Engineer: The target is a putative nickel-responsive regulator from bacteria.

Target sequence: MSELVRFSVAMPEDLMDELDRYTARRGIAKNRSEAIRDLVRGALIEEEVEDPESSIFGTLTMVFNHHSNDLRDKLDAIQHEHVDEIVSTVHVHLDEENCLEVVLMRGQSKVIRSIADALLGTKGVLHGKLVVTTTDAAQMHSHGHTHGHEHGEHAHTH

Starting minibinder: GLSPAERRARLEAEVQQPYEKVEREFKRYARGSLEAEGVITDPAALEAEIQRLARQFMAAVKAEVQAFIQ

Folding the sequences together gives this model.
């Protein structure tokens, strides 16, 4: 455990408002310093403990407009290429325009993250989040590749 | 259309079967992985660990799905 170091940053007010809303939604941190520490810790821990060869399980939750034929075709192609990793897909109609889909995956971390990147990068997918885990109970976290740029958090201190 | 509360109730009902499927597949994964590790050999302890991991994972999955239902 390291001693705390104080520093200051200047950030746009609207970005700080977004951070405050994000922090409140998660219910974990009570102040801005705690929220920033948690985000930094999550990013650093993900880099440190990520093993591209490790076997993981994950769900990709995403929302998309179902009028895009390119999206449907790309989803089918991805499933065809990754039948060993994609366990199943569940589909929920949110409204007349939008669908929510949860893609269940298992396999090597590098492959699952690559599949998630391909899906989230597909035109028509506006938001989604990858939740990954292993049987190691100390490594529970979530991992996202969206236009919101949210990453999974391991929540471990060294 | 539906009120926000009615829409949420419909979507909550529609996600229950998907949640059951996710949990079932996760438990299959967890059992296979824990058995391969070989650290937990007592069958009752193995089942308890599978249930614990499933509760943690499903809580995270439900949190993400709830974020999109609102």

Analyst: Every structure and effect on binding here is computed, not measured.

Engineer: Does E14R improve binding to the target?

Analyst: No, it makes predicted binding worse. On helix 1, Glu14 grazes target Val92 and His93, while arginine only brushes target Leu94. Binder Glu64 also loses its salt bridge to target Lys129, so the cost may be indirect. The starting design remains the baseline.

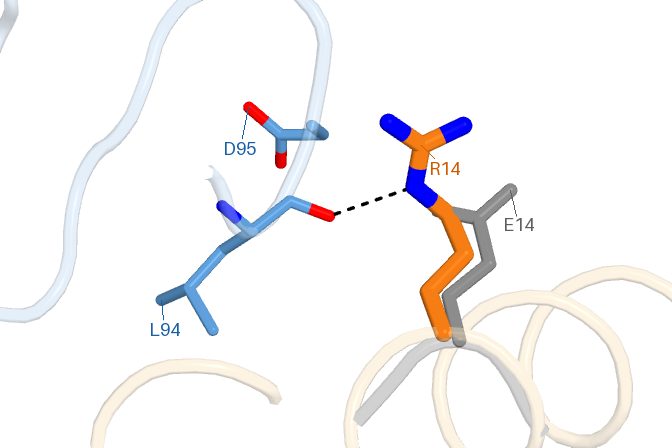
E14R near target Leu94 and Asp95, with the old side chain gray, the new one orange and target residues blue. Throughout, dashed lines are the polar contacts of just the one model drawn; the text goes by what most predictions agree on, which may be fewer bonds.

Engineer: Is E64T, on helix 2, an upgrade?

Analyst: Yes, a predicted upgrade. Threonine gives up the salt bridge to target Lys129 but still rests against that residue and adds target Thr61. Binder Phe57 also gains target Gly58. A compact side chain may suit these strands better than a charged one. Thr64 joins the baseline.

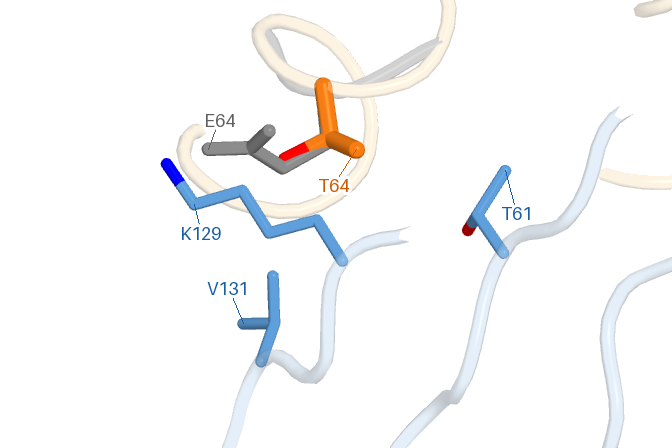
E64T with target Thr61, Lys129 and Val131.

Engineer: Following L11W, how does the binder compare with the baseline?

Analyst: It is predicted to bind far worse. Both side chains meet target Leu94 from helix 1, but with tryptophan the binder shifts, losing contacts from its Val22, Glu25 and Tyr29. The large ring probably doesn't fit the original arrangement.

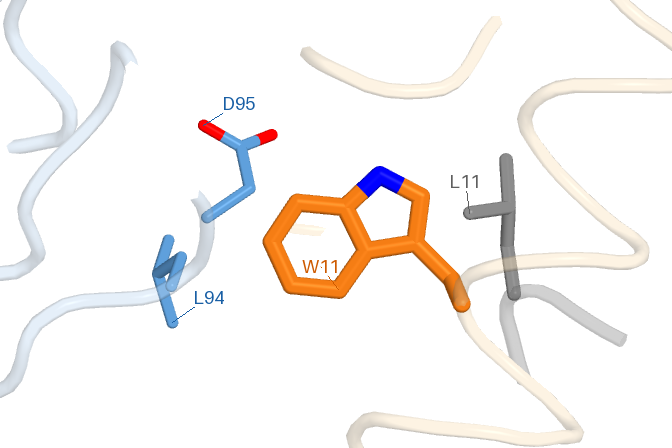
L11W with target Leu94 and Asp95.

Engineer: Would L11F help or hurt the interaction?

Analyst: Hurt, and badly, in the prediction. Phenylalanine only skims target Leu94, where leucine sits snugly, and the binder moves again. Both trials suggest that this spot prefers a branched aliphatic side chain to an aromatic ring.

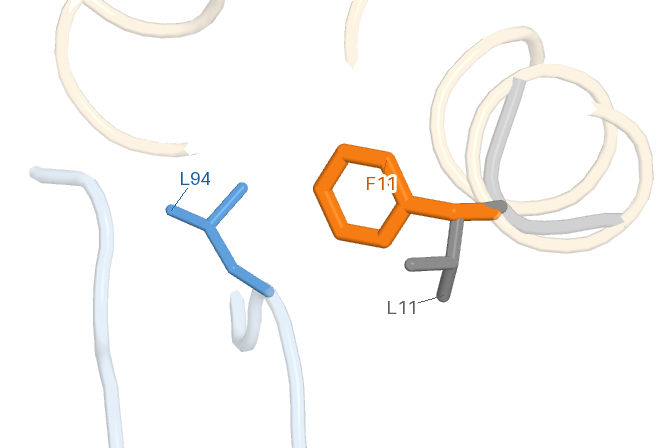
L11F beside target Leu94.

Engineer: Is complex formation favoured or disfavoured by Y29Q?

Analyst: Disfavoured, as modelled. Tyr29 on helix 1 lies against target Phe57, Arg106 and Thr135, whereas glutamine meets target Val87. The binder shifts, and contacts gained elsewhere apparently don't make up for the ring and for those lost by its Pro18, Val22 and Glu25.

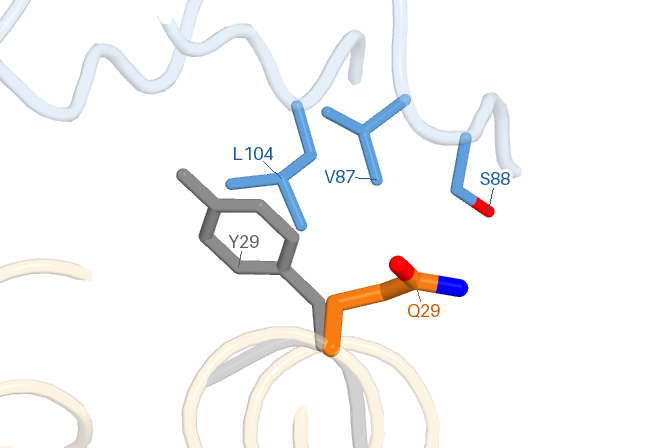
Y29Q with target Val87, Ser88 and Leu104.

Engineer: Is Y29V favourable or unfavourable for binding?

Analyst: Strongly unfavourable, by prediction. Valine also trades tyrosine's partners for target Val87, and the binder docks differently. Neither a polar replacement nor a small hydrophobic one serves, so the ring's reach and breadth probably matter.

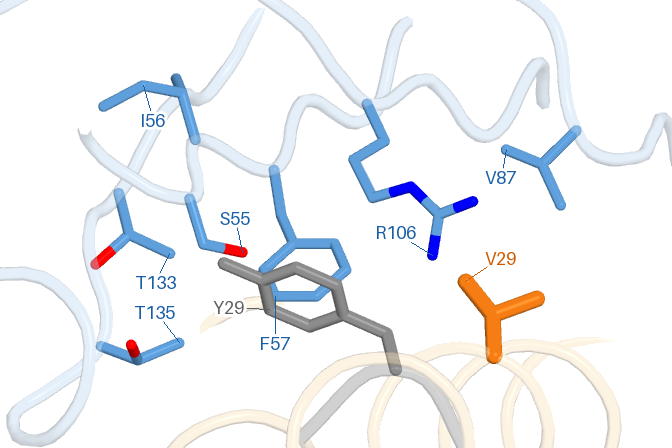
Y29V with target Phe57, Val87, Arg106 and Thr135.

Engineer: Does F68Q improve binding?

Analyst: No, predicted binding weakens. Phe68, near the end of helix 2, covers target Thr61, Val63, His127 and Gly128. Glutamine keeps Thr61 and His127 and hydrogen-bonds to the Thr61 backbone, but lets go of the others. That bond seems a poor exchange for a broad nonpolar face.

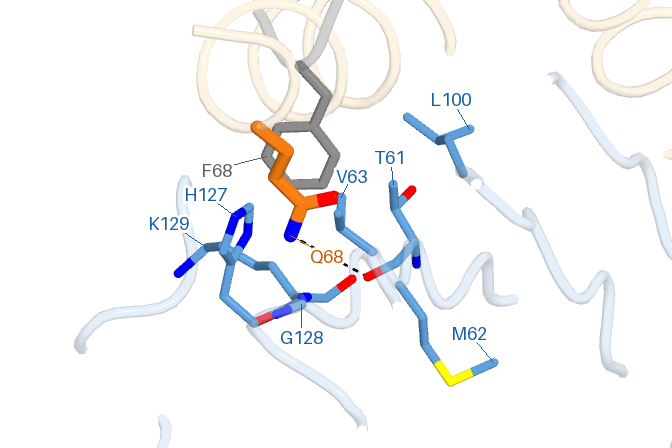
F68Q with target Thr61, Val63, His127 and Gly128.

Engineer: Is V65A an upgrade?

Analyst: No, a large predicted downgrade. Val65 on helix 2 has only glancing contact with target Thr61 and Leu100, and alanine just grazes Leu100. That alone doesn't explain the size of the loss. The binder shifts and contacts change on both helices, so valine may help seat it.

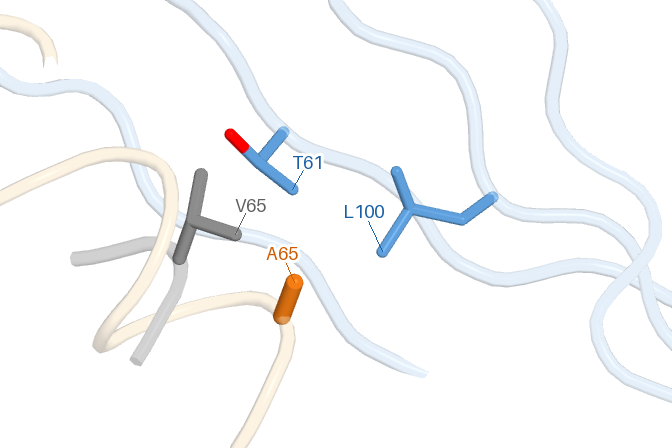
V65A with target Thr61 and Leu100.

Engineer: After A30G, how does binding compare with the baseline?

Analyst: It is computed to be far worse. Ala30 lightly touches target Thr135, while glycine has no lasting contact. The binder slides, costing its Val22, Glu25 and Tyr29 contacts while gaining others. Glycine's flexibility may destabilise helix 1.

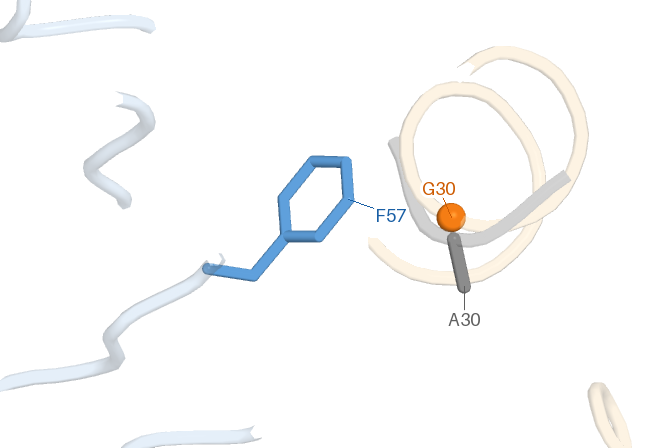
A30G near target Phe57.

Engineer: Would S33W help or hurt?

Analyst: It is expected to hurt greatly. Ser33 on helix 1 hydrogen-bonds to Thr135 in a target loop. Tryptophan loses that bond and spreads over target Phe57, Arg106 and Thr135. The binder shifts and sheds contacts with target Val87, Val90 and Leu104, as though the bulk levers the helix aside.

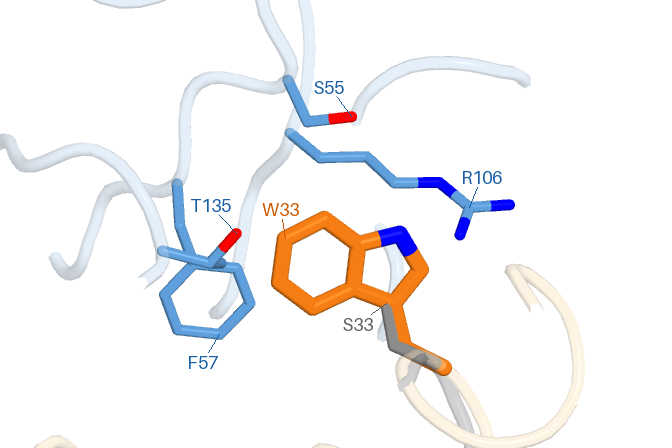
S33W with target Ser55, Phe57, Arg106 and Thr135.

Engineer: Does E25N favour or disfavour the complex?

Analyst: It strongly disfavours it in the prediction. From helix 1, Glu25 leans on target Val87 and Leu104, presumably through its methylene groups. The shorter asparagine only skims target Ser88, Val90 and Leu104, and the binder takes a different orientation. Length may matter, though charge changes too.

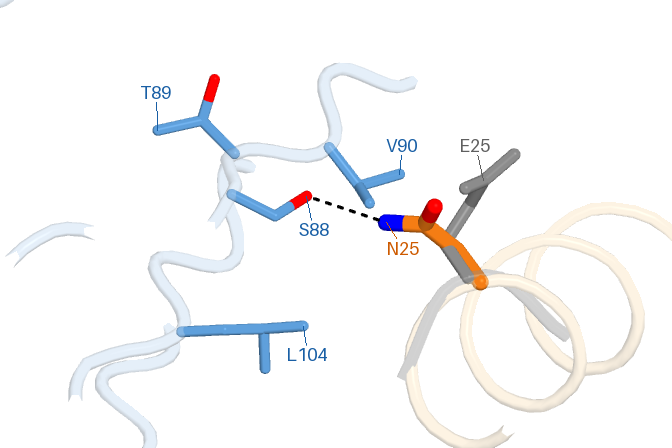
E25N with target Ser88, Thr89, Val90 and Leu104.

Engineer: Tell me whether F57W, on the binder's helix 2, is favourable or unfavourable.

Analyst: Unfavourable, as computed. Either ring contacts the target's own Phe57, Gly58 and Thr59, plus its Val131 through Thr133. The contacts don't explain the loss, though tryptophan may be too bulky to sit comfortably.

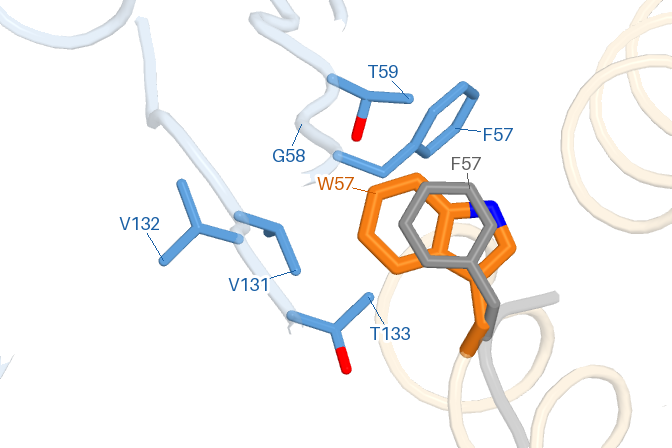
Binder F57W with target Phe57 through Thr59 and Val131 through Thr133.

Engineer: Does F26H improve binding?

Analyst: Yes, predicted binding improves. At this helix 1 position, histidine keeps a ring against target Phe57 but drops target Thr133. Binder Glu37 also no longer sits close to the like-charged target Asp136, so reduced repulsion may contribute. The baseline now carries His26 and Thr64.

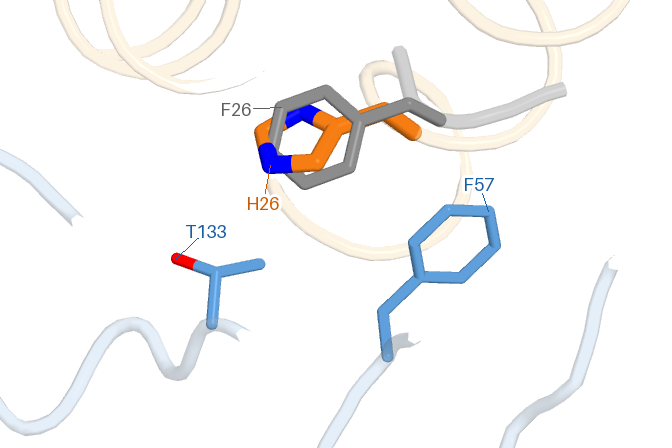
F26H with target Phe57 and Thr133.

Engineer: Is K21I an upgrade?

Analyst: Yes, it is modelled as one. Lysine and isoleucine both meet target Val90 from helix 1. The partner is unchanged, but a branched hydrophobic side chain probably matches valine better than a flexible, charged one. Ile21 enters the baseline.

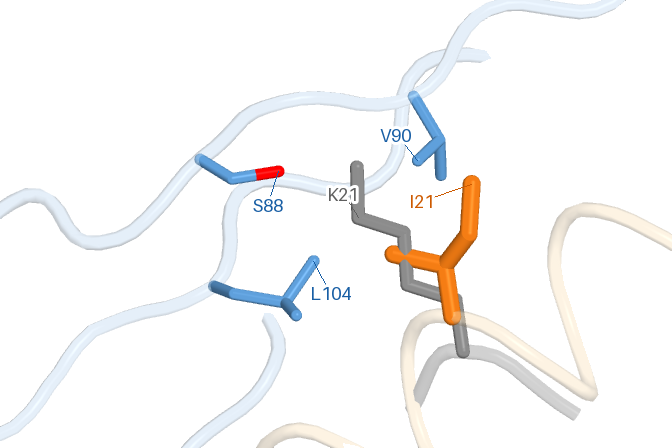
K21I with target Ser88, Val90 and Leu104.

Engineer: With F57Y, how does the binder compare with that baseline?

Analyst: It is predicted to bind comparably. Tyrosine keeps most of phenylalanine's contacts and adds hydrogen bonds to the target's Thr59 side chain and its Thr59 and Val131 backbone. The cost of burying a hydroxyl may offset them, and binder Glu37 loses its hydrogen bond to target Thr135. The baseline keeps phenylalanine.

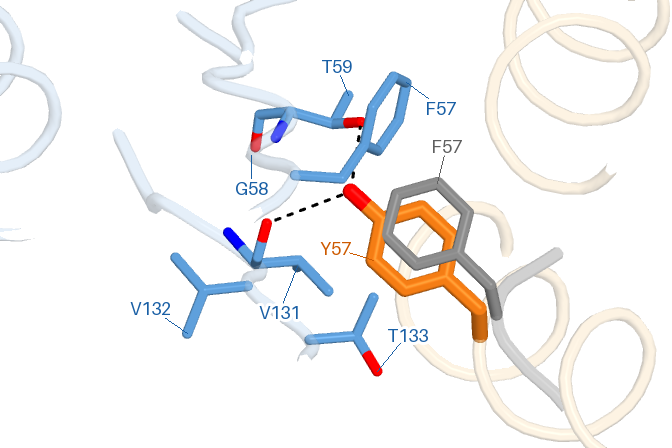
Binder F57Y with target Phe57 through Thr59 and Val131 through Thr133.

Engineer: Would E14D help or hurt?

Analyst: Neither, really, by prediction. Glutamate brushes target Val92 and His93, and aspartate only Val92. Shortening this peripheral acid seems harmless, unlike replacing it with a long, positive arginine. Glu14 stays.

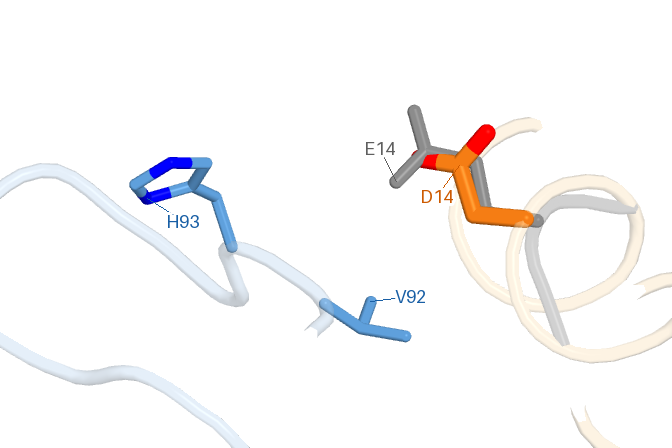
E14D with target Val92 and His93.

Engineer: Is complex formation favoured or disfavoured by E37S?

Analyst: Neither, as predicted binding is about the same. Glu37 on helix 1 hydrogen-bonds to target Thr135, while serine finds no consistent partner. Binder His26 gains contact with target Thr133, which may compensate. The mutation isn't kept.

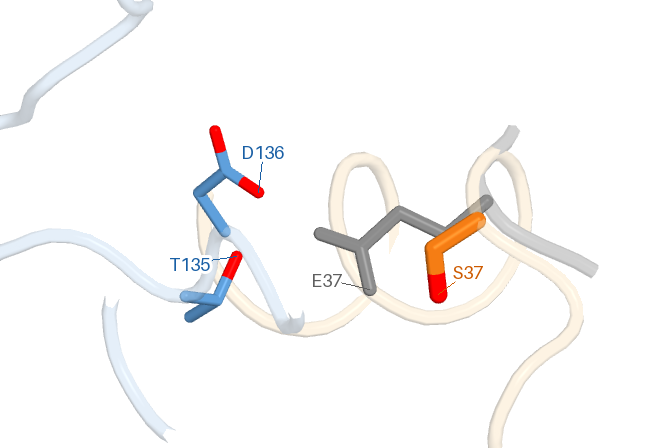
E37S with target Thr135 and Asp136.

Engineer: Which design is best overall?

Analyst: The one with the mutations K21I, F26H and E64T. It is predicted to bind far better than the start, and its interface is modelled with confidence.

Final sequence: GLSPAERRARLEAEVQQPYEIVEREHKRYARGSLEAEGVITDPAALEAEIQRLARQFMAAVKATVQAFIQ

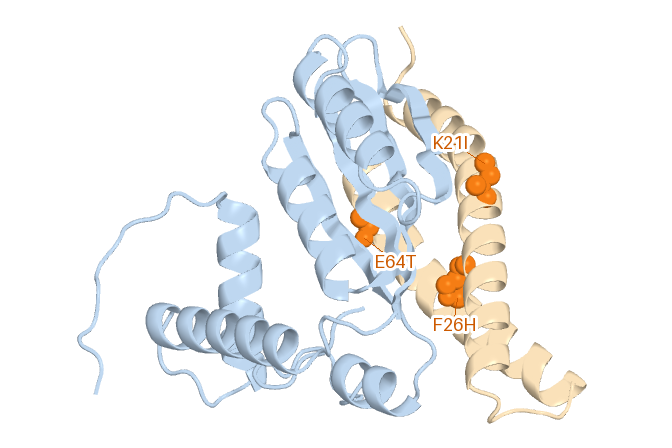
The final complex, with the target pale blue, the binder pale orange and the side chains of Ile21, His26 and Thr64 as orange spheres.

Engineer: What does this target want from a binder?

Analyst: The predictions favour two helices laying well-sized, largely nonpolar side chains across the target's strands. On helix 1, that means Leu11 against target Leu94, Pro18 and Ile21 against target Val90, and the long Glu25 reaching target Val87 and Leu104. The rings of binder His26 and Tyr29 meet target Phe57, and the small, polar Ser33 bonds to target Thr135.

On helix 2, they favour phenylalanine or tyrosine at 57 over target Thr59 and Val131, a compact Thr64 by target Thr61 and Lys129, and Phe68 over target Val63 and His127. Binder position 14 tolerates either acid, and 37 accepts serine.

They argue against aromatics at binder position 11, arginine at 14, tryptophan at 33 or 57, asparagine at 25, and removing the rings at 29 or 68. They also favour keeping binder Ala30 and Val65, however light their contacts. Added hydrogen bonds bring no predicted gain at 57 or 68, where the side chain's fit appears to count for more.